Student: The target is dihydroneopterin aldolase from Ferruginibacter: MLTIHLHNLIFHSFHGMFKEERILGNNFEVNVDVSFPAHEPITKLSQSIDYVALYAIIKEVMDEPTQLLETVVQELERRFHLFDEKIVSIAISIKKLNPPIANFQGTVGISYAKTF

The starting design is a 66-residue minibinder: QSLADEFLEYFARRGMNPQDAFDYLRNLLGDEDVERFDFDGESDEDMEEVIREMIDILLRKRRRRQ

Folding the sequences together gives this model.
Amino acid sequence: MLTIHLHNLIFHSFHGMFKEERILGNNFEVNVDVSFPAHEPITKLSQSIDYVALYAIIKEVMDEPTQLLETVVQELERRFHLFDEKIVSIAISIKKLNPPIANFQGTVGISYAKTF
Amino acid sequence: QSLADEFLEYFARRGMNPQDAFDYLRNLLGDEDVERFDFDGESDEDMEEVIREMIDILLRKRRRRQ
């Protein structure tokens, strides 16, 4: 089993339940693990997963303002699975780095994992 | 009512004091924009003026992305 890491991806995105949040935005950190079976030595990209394409999918989803991060991770899962059937499991986390919460220092976020 | 007034009311509805609003906005600004603001030791009126300017900068940047 091989796992591709797309980690510490920073996006200024407009996800959120409040319209003011969707106008000004927030900084988000995305971490993605995508796993696939490696039954043979890998010498060609076609035997692996194209992580440039995975990043493009992540960017497209993060550029689509969405109220709930739960919806965002489920859409990422859907698009990754459609992108390459070799994918057997995923792990995704999304953190809001600068949440507009009174007296709050830290991050809030969600994680999602699925095995196909 | 200005867009800045709408965001100030939003912050107040969320229970955010001026420092909370400043911290949220500074994390959205670029380094060059953050360094021009000095929030420490200001009166309430001066702090509100800083926050309004930060919102205005962010709104101008958002319009350029569209």

How does it sit?

Tutor: Structures and binding outcomes alike are computer predictions here, not measurements. In the binder's first helix, F7, Y10, R13 and R14 cover target F18, E20, I23 and L24. Binder M16 and D20 meet the target's P100–N103 loop, while Y24, N27 and L28 of the second helix lie along target L24–N27. From the fourth helix, L58, R62 and R65 reach target F14, I23 and L24.

Student: What happens with D20→H, Y24→N and R65→N?

Tutor: This variant is predicted to bind worse, so the start remains the working design. The original residues touch target A102, P100 and F14, respectively, and binder D20 and Y24 hydrogen-bond to the target backbone. The variant cannot be placed reliably, leaving its contacts unknown.

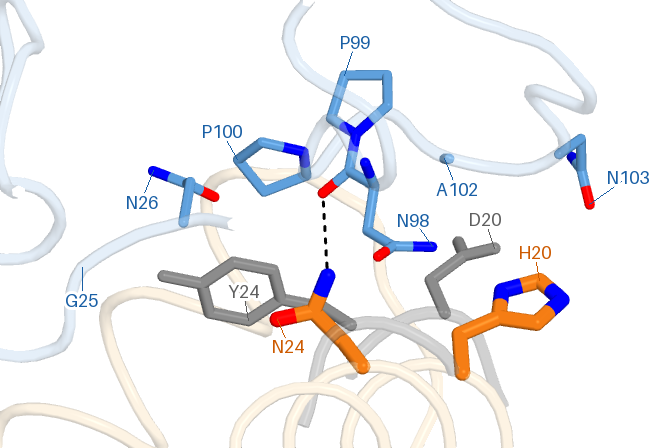
Y24→N and D20→H near target G25, P100 and N103, with old side chains gray, new ones orange and target residues blue. Dashes in these pictures mark polar contacts in a single prediction; only those that persist from model to model count as bonds in the text.

Student: What about Y10→W in the first helix?

Tutor: It is predicted to be beneficial and is kept. Tryptophan retains tyrosine's contacts with target F18 and E20 and adds E21 and P100. The larger ring probably helps by bridging the target's helix and neighboring loop.

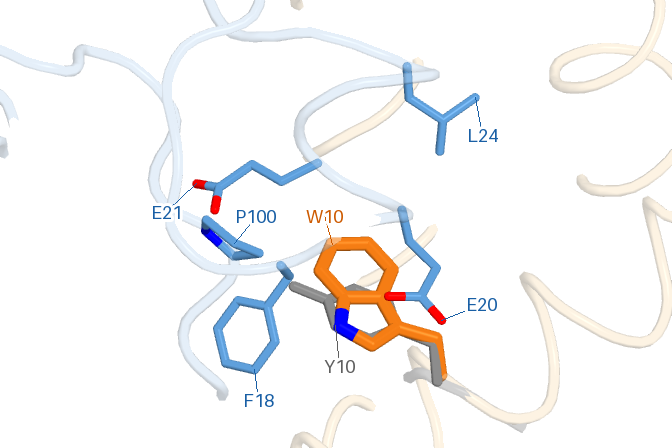
Y10→W among target F18, E20, E21 and P100.

Student: And Y24→T, L28→H and R62→V?

Tutor: They are computed to be strongly unfavorable and are dropped. No dependable pose emerges. Threonine and valine may be too short to reproduce the hydrogen bonds to the backbone of target G25 and I23, and histidine is more polar than the leucine beside target L24.

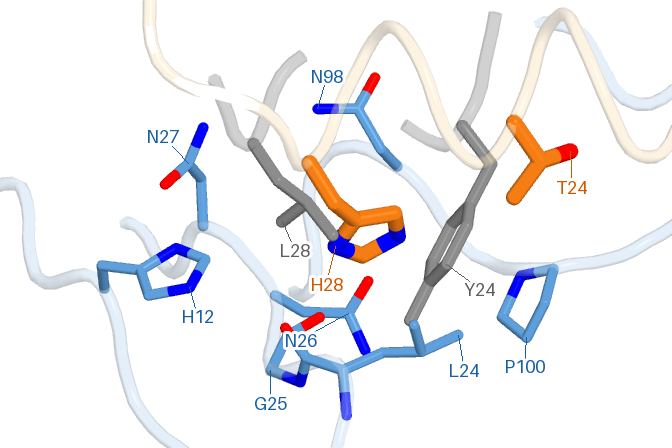
L28→H and Y24→T near target L24, G25 and N26.

Student: How does R14→D fare?

Tutor: It is predicted to be harmful, so arginine stays. Both residues touch target F18, but only arginine hydrogen-bonds to the backbone of target P100. Aspartate is shorter and lacks a side-chain donor, which plausibly explains the loss.

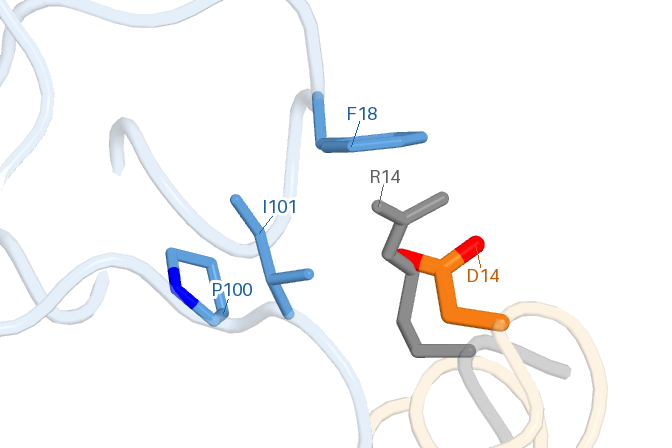
R14→D beside target F18 and P100.

Student: What do F7→I and L28→I do?

Tutor: The pair is predicted to bind better and becomes the working design. Both isoleucines touch target L24, though each reaches less of the target than its predecessor. Elsewhere, binder L3 meets target I23, binder E6 forms a salt bridge with target K19, and binder Y24 hydrogen-bonds to target N26. The helices may settle more favorably, but neither substitution can be credited alone.

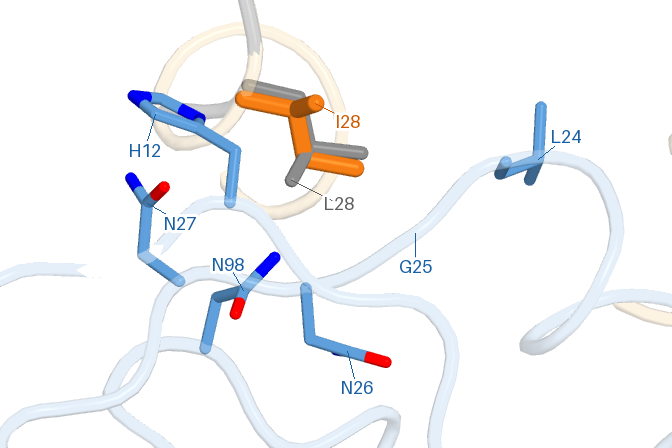
L28→I near target L24, G25 and N26.

Student: What about R14→F with R62→Y?

Tutor: That variant is predicted to bind far worse and is set aside. The rings touch target F18 and H12, respectively, but the arginines' hydrogen bonds to the backbone of target P100, R22 and I23 disappear. Binder D20 also lets go of target A102 and N103, suggesting a loosened hold on that loop.

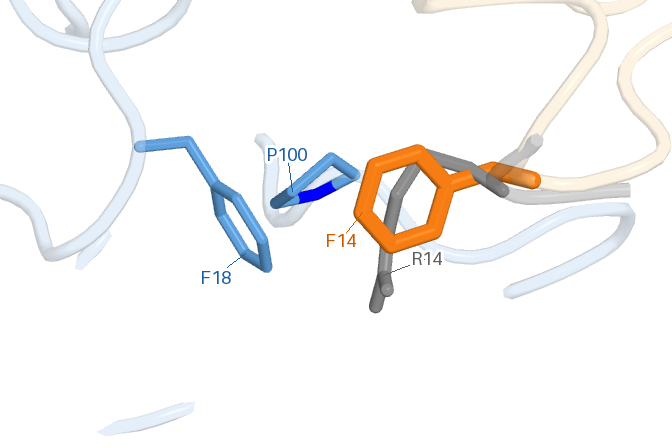
R14→F beside target F18 and P100.

Student: And W10→F with Y24→F?

Tutor: Together they are predicted to be deleterious, so neither is kept. The smaller ring at binder position 10 no longer reaches target E21. Position 24 loses its hydroxyl and its hydrogen bonds to target G25 and N26. Either loss could matter.

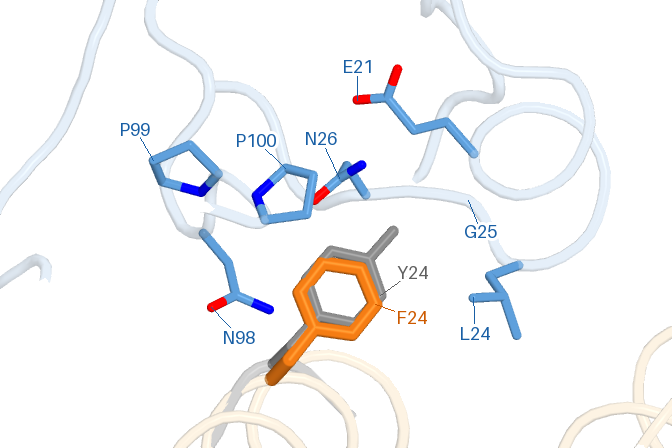
Y24→F among target G25, N26, N98 and P100.

Student: Suppose W10→F comes with D20→E and N27→S?

Tutor: The combination is predicted to be neutral, and the working design stands. Phenylalanine again misses target E21, glutamate preserves the contacts with target A102 and N103, and serine trades a hydrogen bond to target N27 for one to N98. This casts suspicion on Y24→F in the previous variant, although gains and losses could be cancelling here.

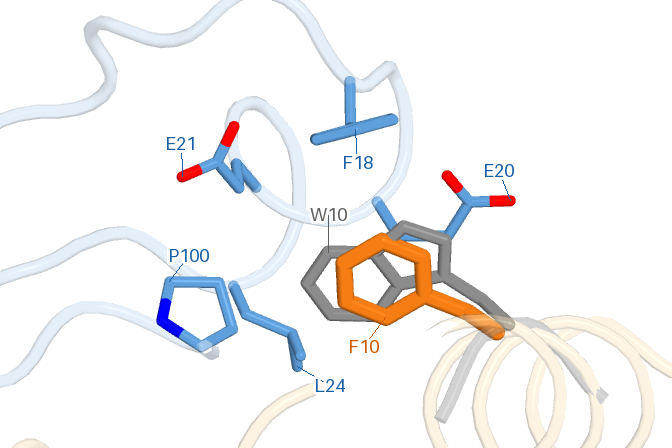
W10→F near target F18, E21 and P100.

Student: What comes of M16→S and D20→Y?

Tutor: They are computed to be unfavorable and are discarded. Serine gives up methionine's contacts with target P100 and A102, probably being too small and polar for that surface. Tyrosine lies against the same loop but lacks aspartate's hydrogen bond to the backbone of target N103.

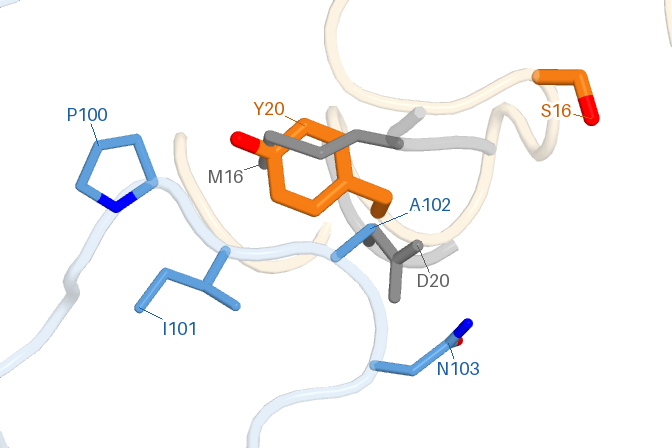
D20→Y and M16→S along target P100–N103.

Student: How about N27→S with R62→A?

Tutor: This pair is predicted to be helpful and is carried forward. Serine keeps its backbone hydrogen bond to target N27 and again bonds to target N98. Alanine only grazes target I23, surrendering arginine's hydrogen bonds, while binder R65 takes over against target F14. Those arginine bonds therefore seem dispensable, though the source of the gain is unresolved.

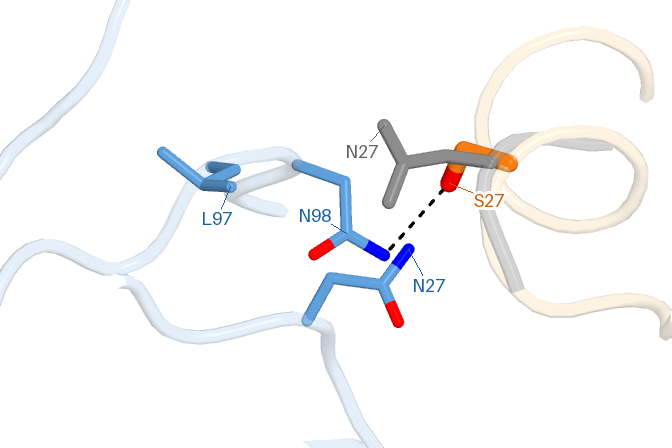
N27→S beside target N27 and N98.

Student: And E6→W, M16→V and S27→H?

Tutor: These are predicted to be severely harmful and are rejected. The variant has no trustworthy placement, so explanations are tentative. Tryptophan cannot form the salt bridge to target K19, valine has less reach toward target P100 and A102, and histidine may crowd target N98.

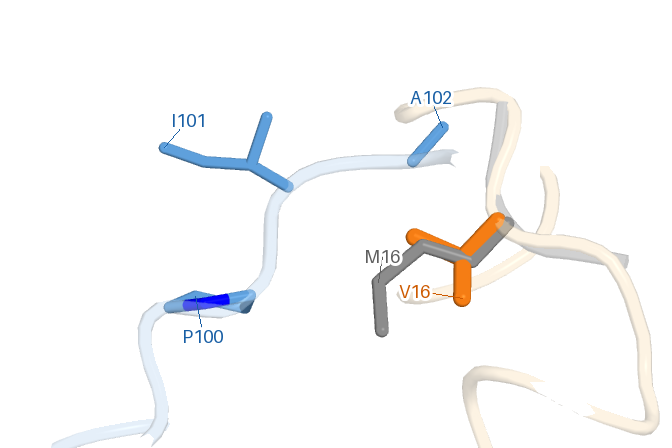
M16→V near target P100 and A102, with the variant laid onto the earlier design's pose.

Student: What about A4→V, D20→E and L58→A?

Tutor: The variant is predicted to bind better and becomes the working design. Binder position 4 makes no lasting target contact either way, glutamate holds target A102 and N103 as aspartate does, and alanine only brushes target L24 where leucine rests against it. Binder Y24 and I28 also lose contacts with target G25. The contacts do not explain this gain.

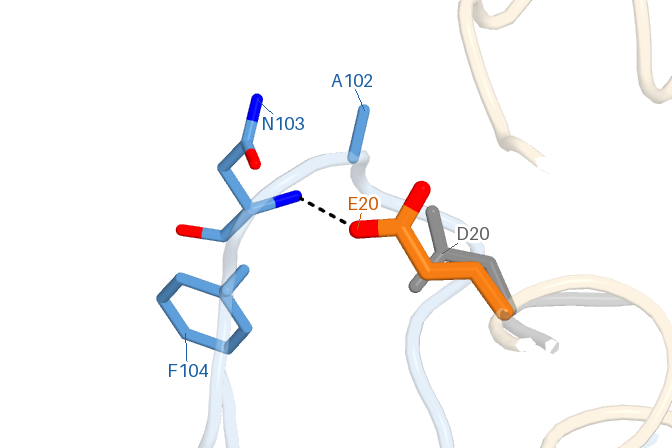
D20→E beside target A102 and N103.

Student: What does E9→D do?

Tutor: It is predicted to be harmless but is not adopted. This first-helix position keeps its charge, and neither side chain steadily touches the target.

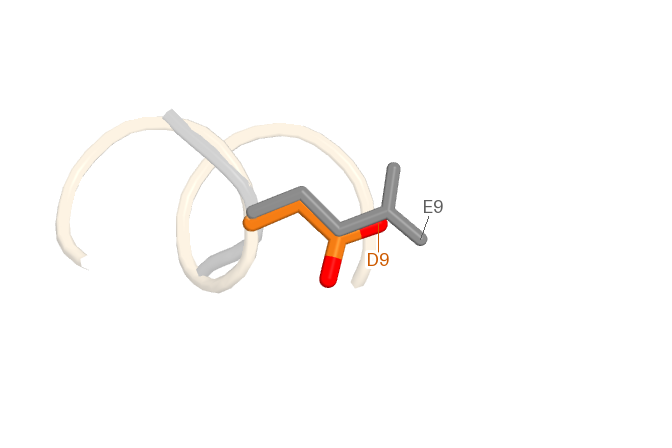
E9→D, with no target residue close enough to draw.

Student: And L3→E, in the same helix?

Tutor: That substitution is computed to be unfavorable, so leucine stays. Leucine rests against target I23, which glutamate hardly reaches. A charged group probably suits this nonpolar neighbor poorly, even though binder Y24 regains its hydrogen bond to target G25.

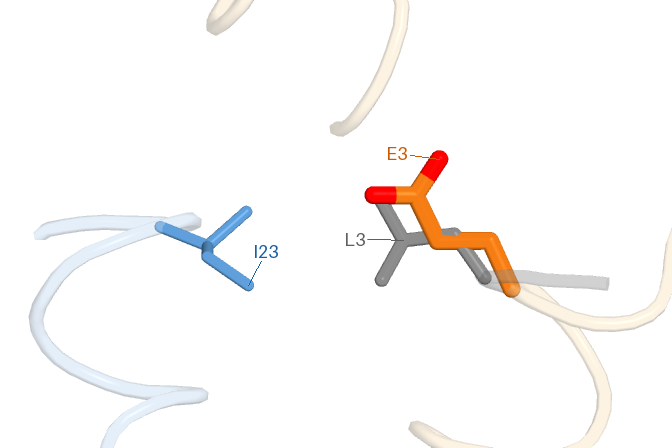
L3→E beside target I23.

Student: How does F39→L fare?

Tutor: It is predicted to be neutral and is left out. Neither residue at this loop position engages the target consistently, and a new contact between binder A62 and target L24 brings no evident benefit.

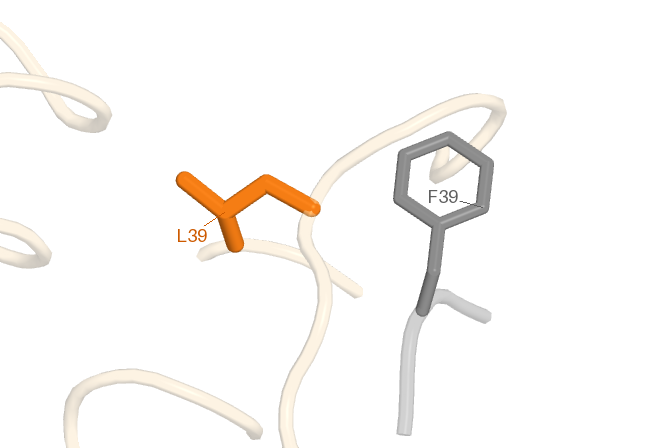
F39→L, with the old binder laid onto the new pose and no target residue near enough to draw.

Student: What if L3→E comes with M47→I?

Tutor: The pair is predicted to be deleterious and is dropped. Binder position 3 loses target I23, and binder E6 loses its salt bridge to target K19. Position 47, in the fourth helix, has no steady target contact before or after, so L3→E is the likelier cause.

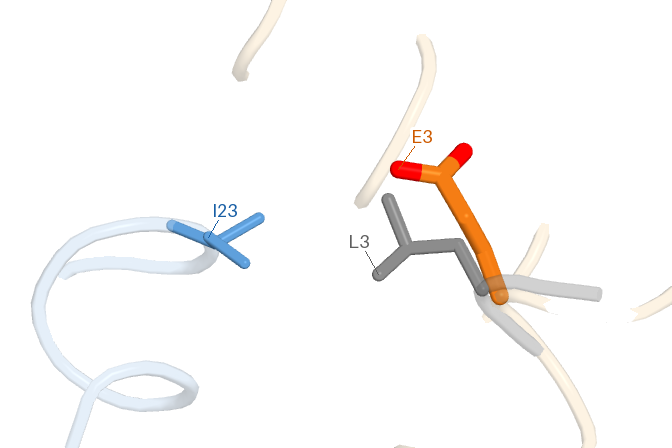
L3→E next to target I23.

Student: And L3→E with P18→Y and E49→A?

Tutor: This variant is predicted to bind worse, leaving the working design unchanged. Contact with target I23 fades and the bridge to target K19 breaks again. Binder positions 18 and 49 have no lasting target contacts in either form, which again points toward L3→E.

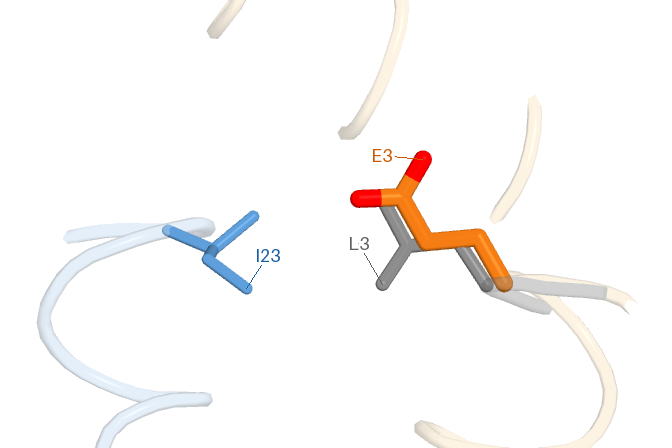
L3→E shown with target I23.

Student: What about E9→D with D40→G?

Tutor: They are predicted to make little difference and are not kept. Neither position holds the target before or after. Binder Q66 gains a hydrogen bond to the backbone of target R22, without apparent effect.

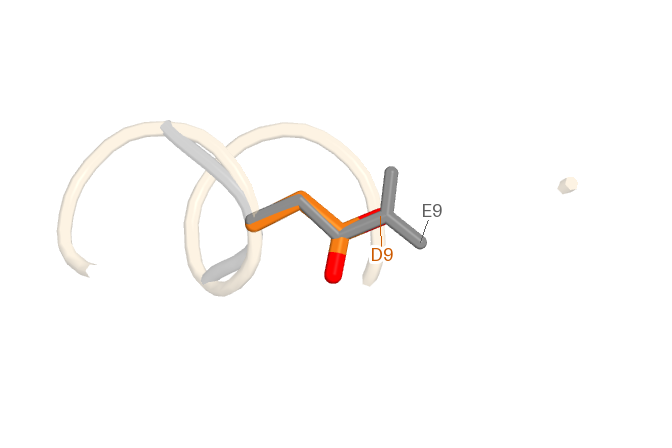
E9→D, with no target residue within drawing range.

Student: Which design comes out best overall?

Tutor: The current working design, which is predicted to bind far better than the start: QSLVDEILEWFARRGMNPQEAFDYLRSILGDEDVERFDFDGESDEDMEEVIREMIDIALRKARRRQ

It carries A4→V, F7→I, Y10→W, D20→E, N27→S, L28→I, L58→A and R62→A, and its interface is modelled with confidence.

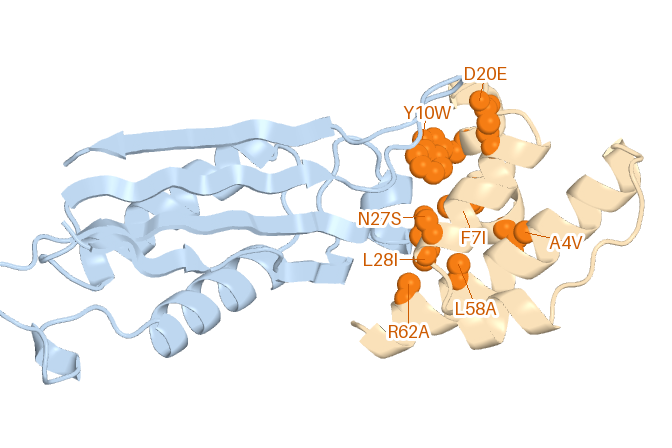
The final complex, with the target pale blue, the binder pale orange and side chains that differ from the start as orange spheres.

Student: So what does this target want from a binder?

Tutor: The predictions favor tryptophan at binder position 10, spanning target F18, E21 and P100; arginine at 14, donating a hydrogen bond to the target's P100 backbone; and nonpolar leucine at 3, against target I23. Single substitutions support each.

Combined substitutions suggest, less firmly, isoleucines at binder positions 7 and 28, methionine at 16 and an acidic residue at 20 along the target's P100–N103 loop, tyrosine at 24 to hydrogen-bond with target N26, and a small polar residue at 27 beside target N98. Binder E6 and R13 complement the charges of target K19 and E20, while binder positions 58 and 62 can be as small as alanine.

The predictions argue against acidic residues at binder positions 3 and 14, and against combinations that shorten M16 or replace Y24.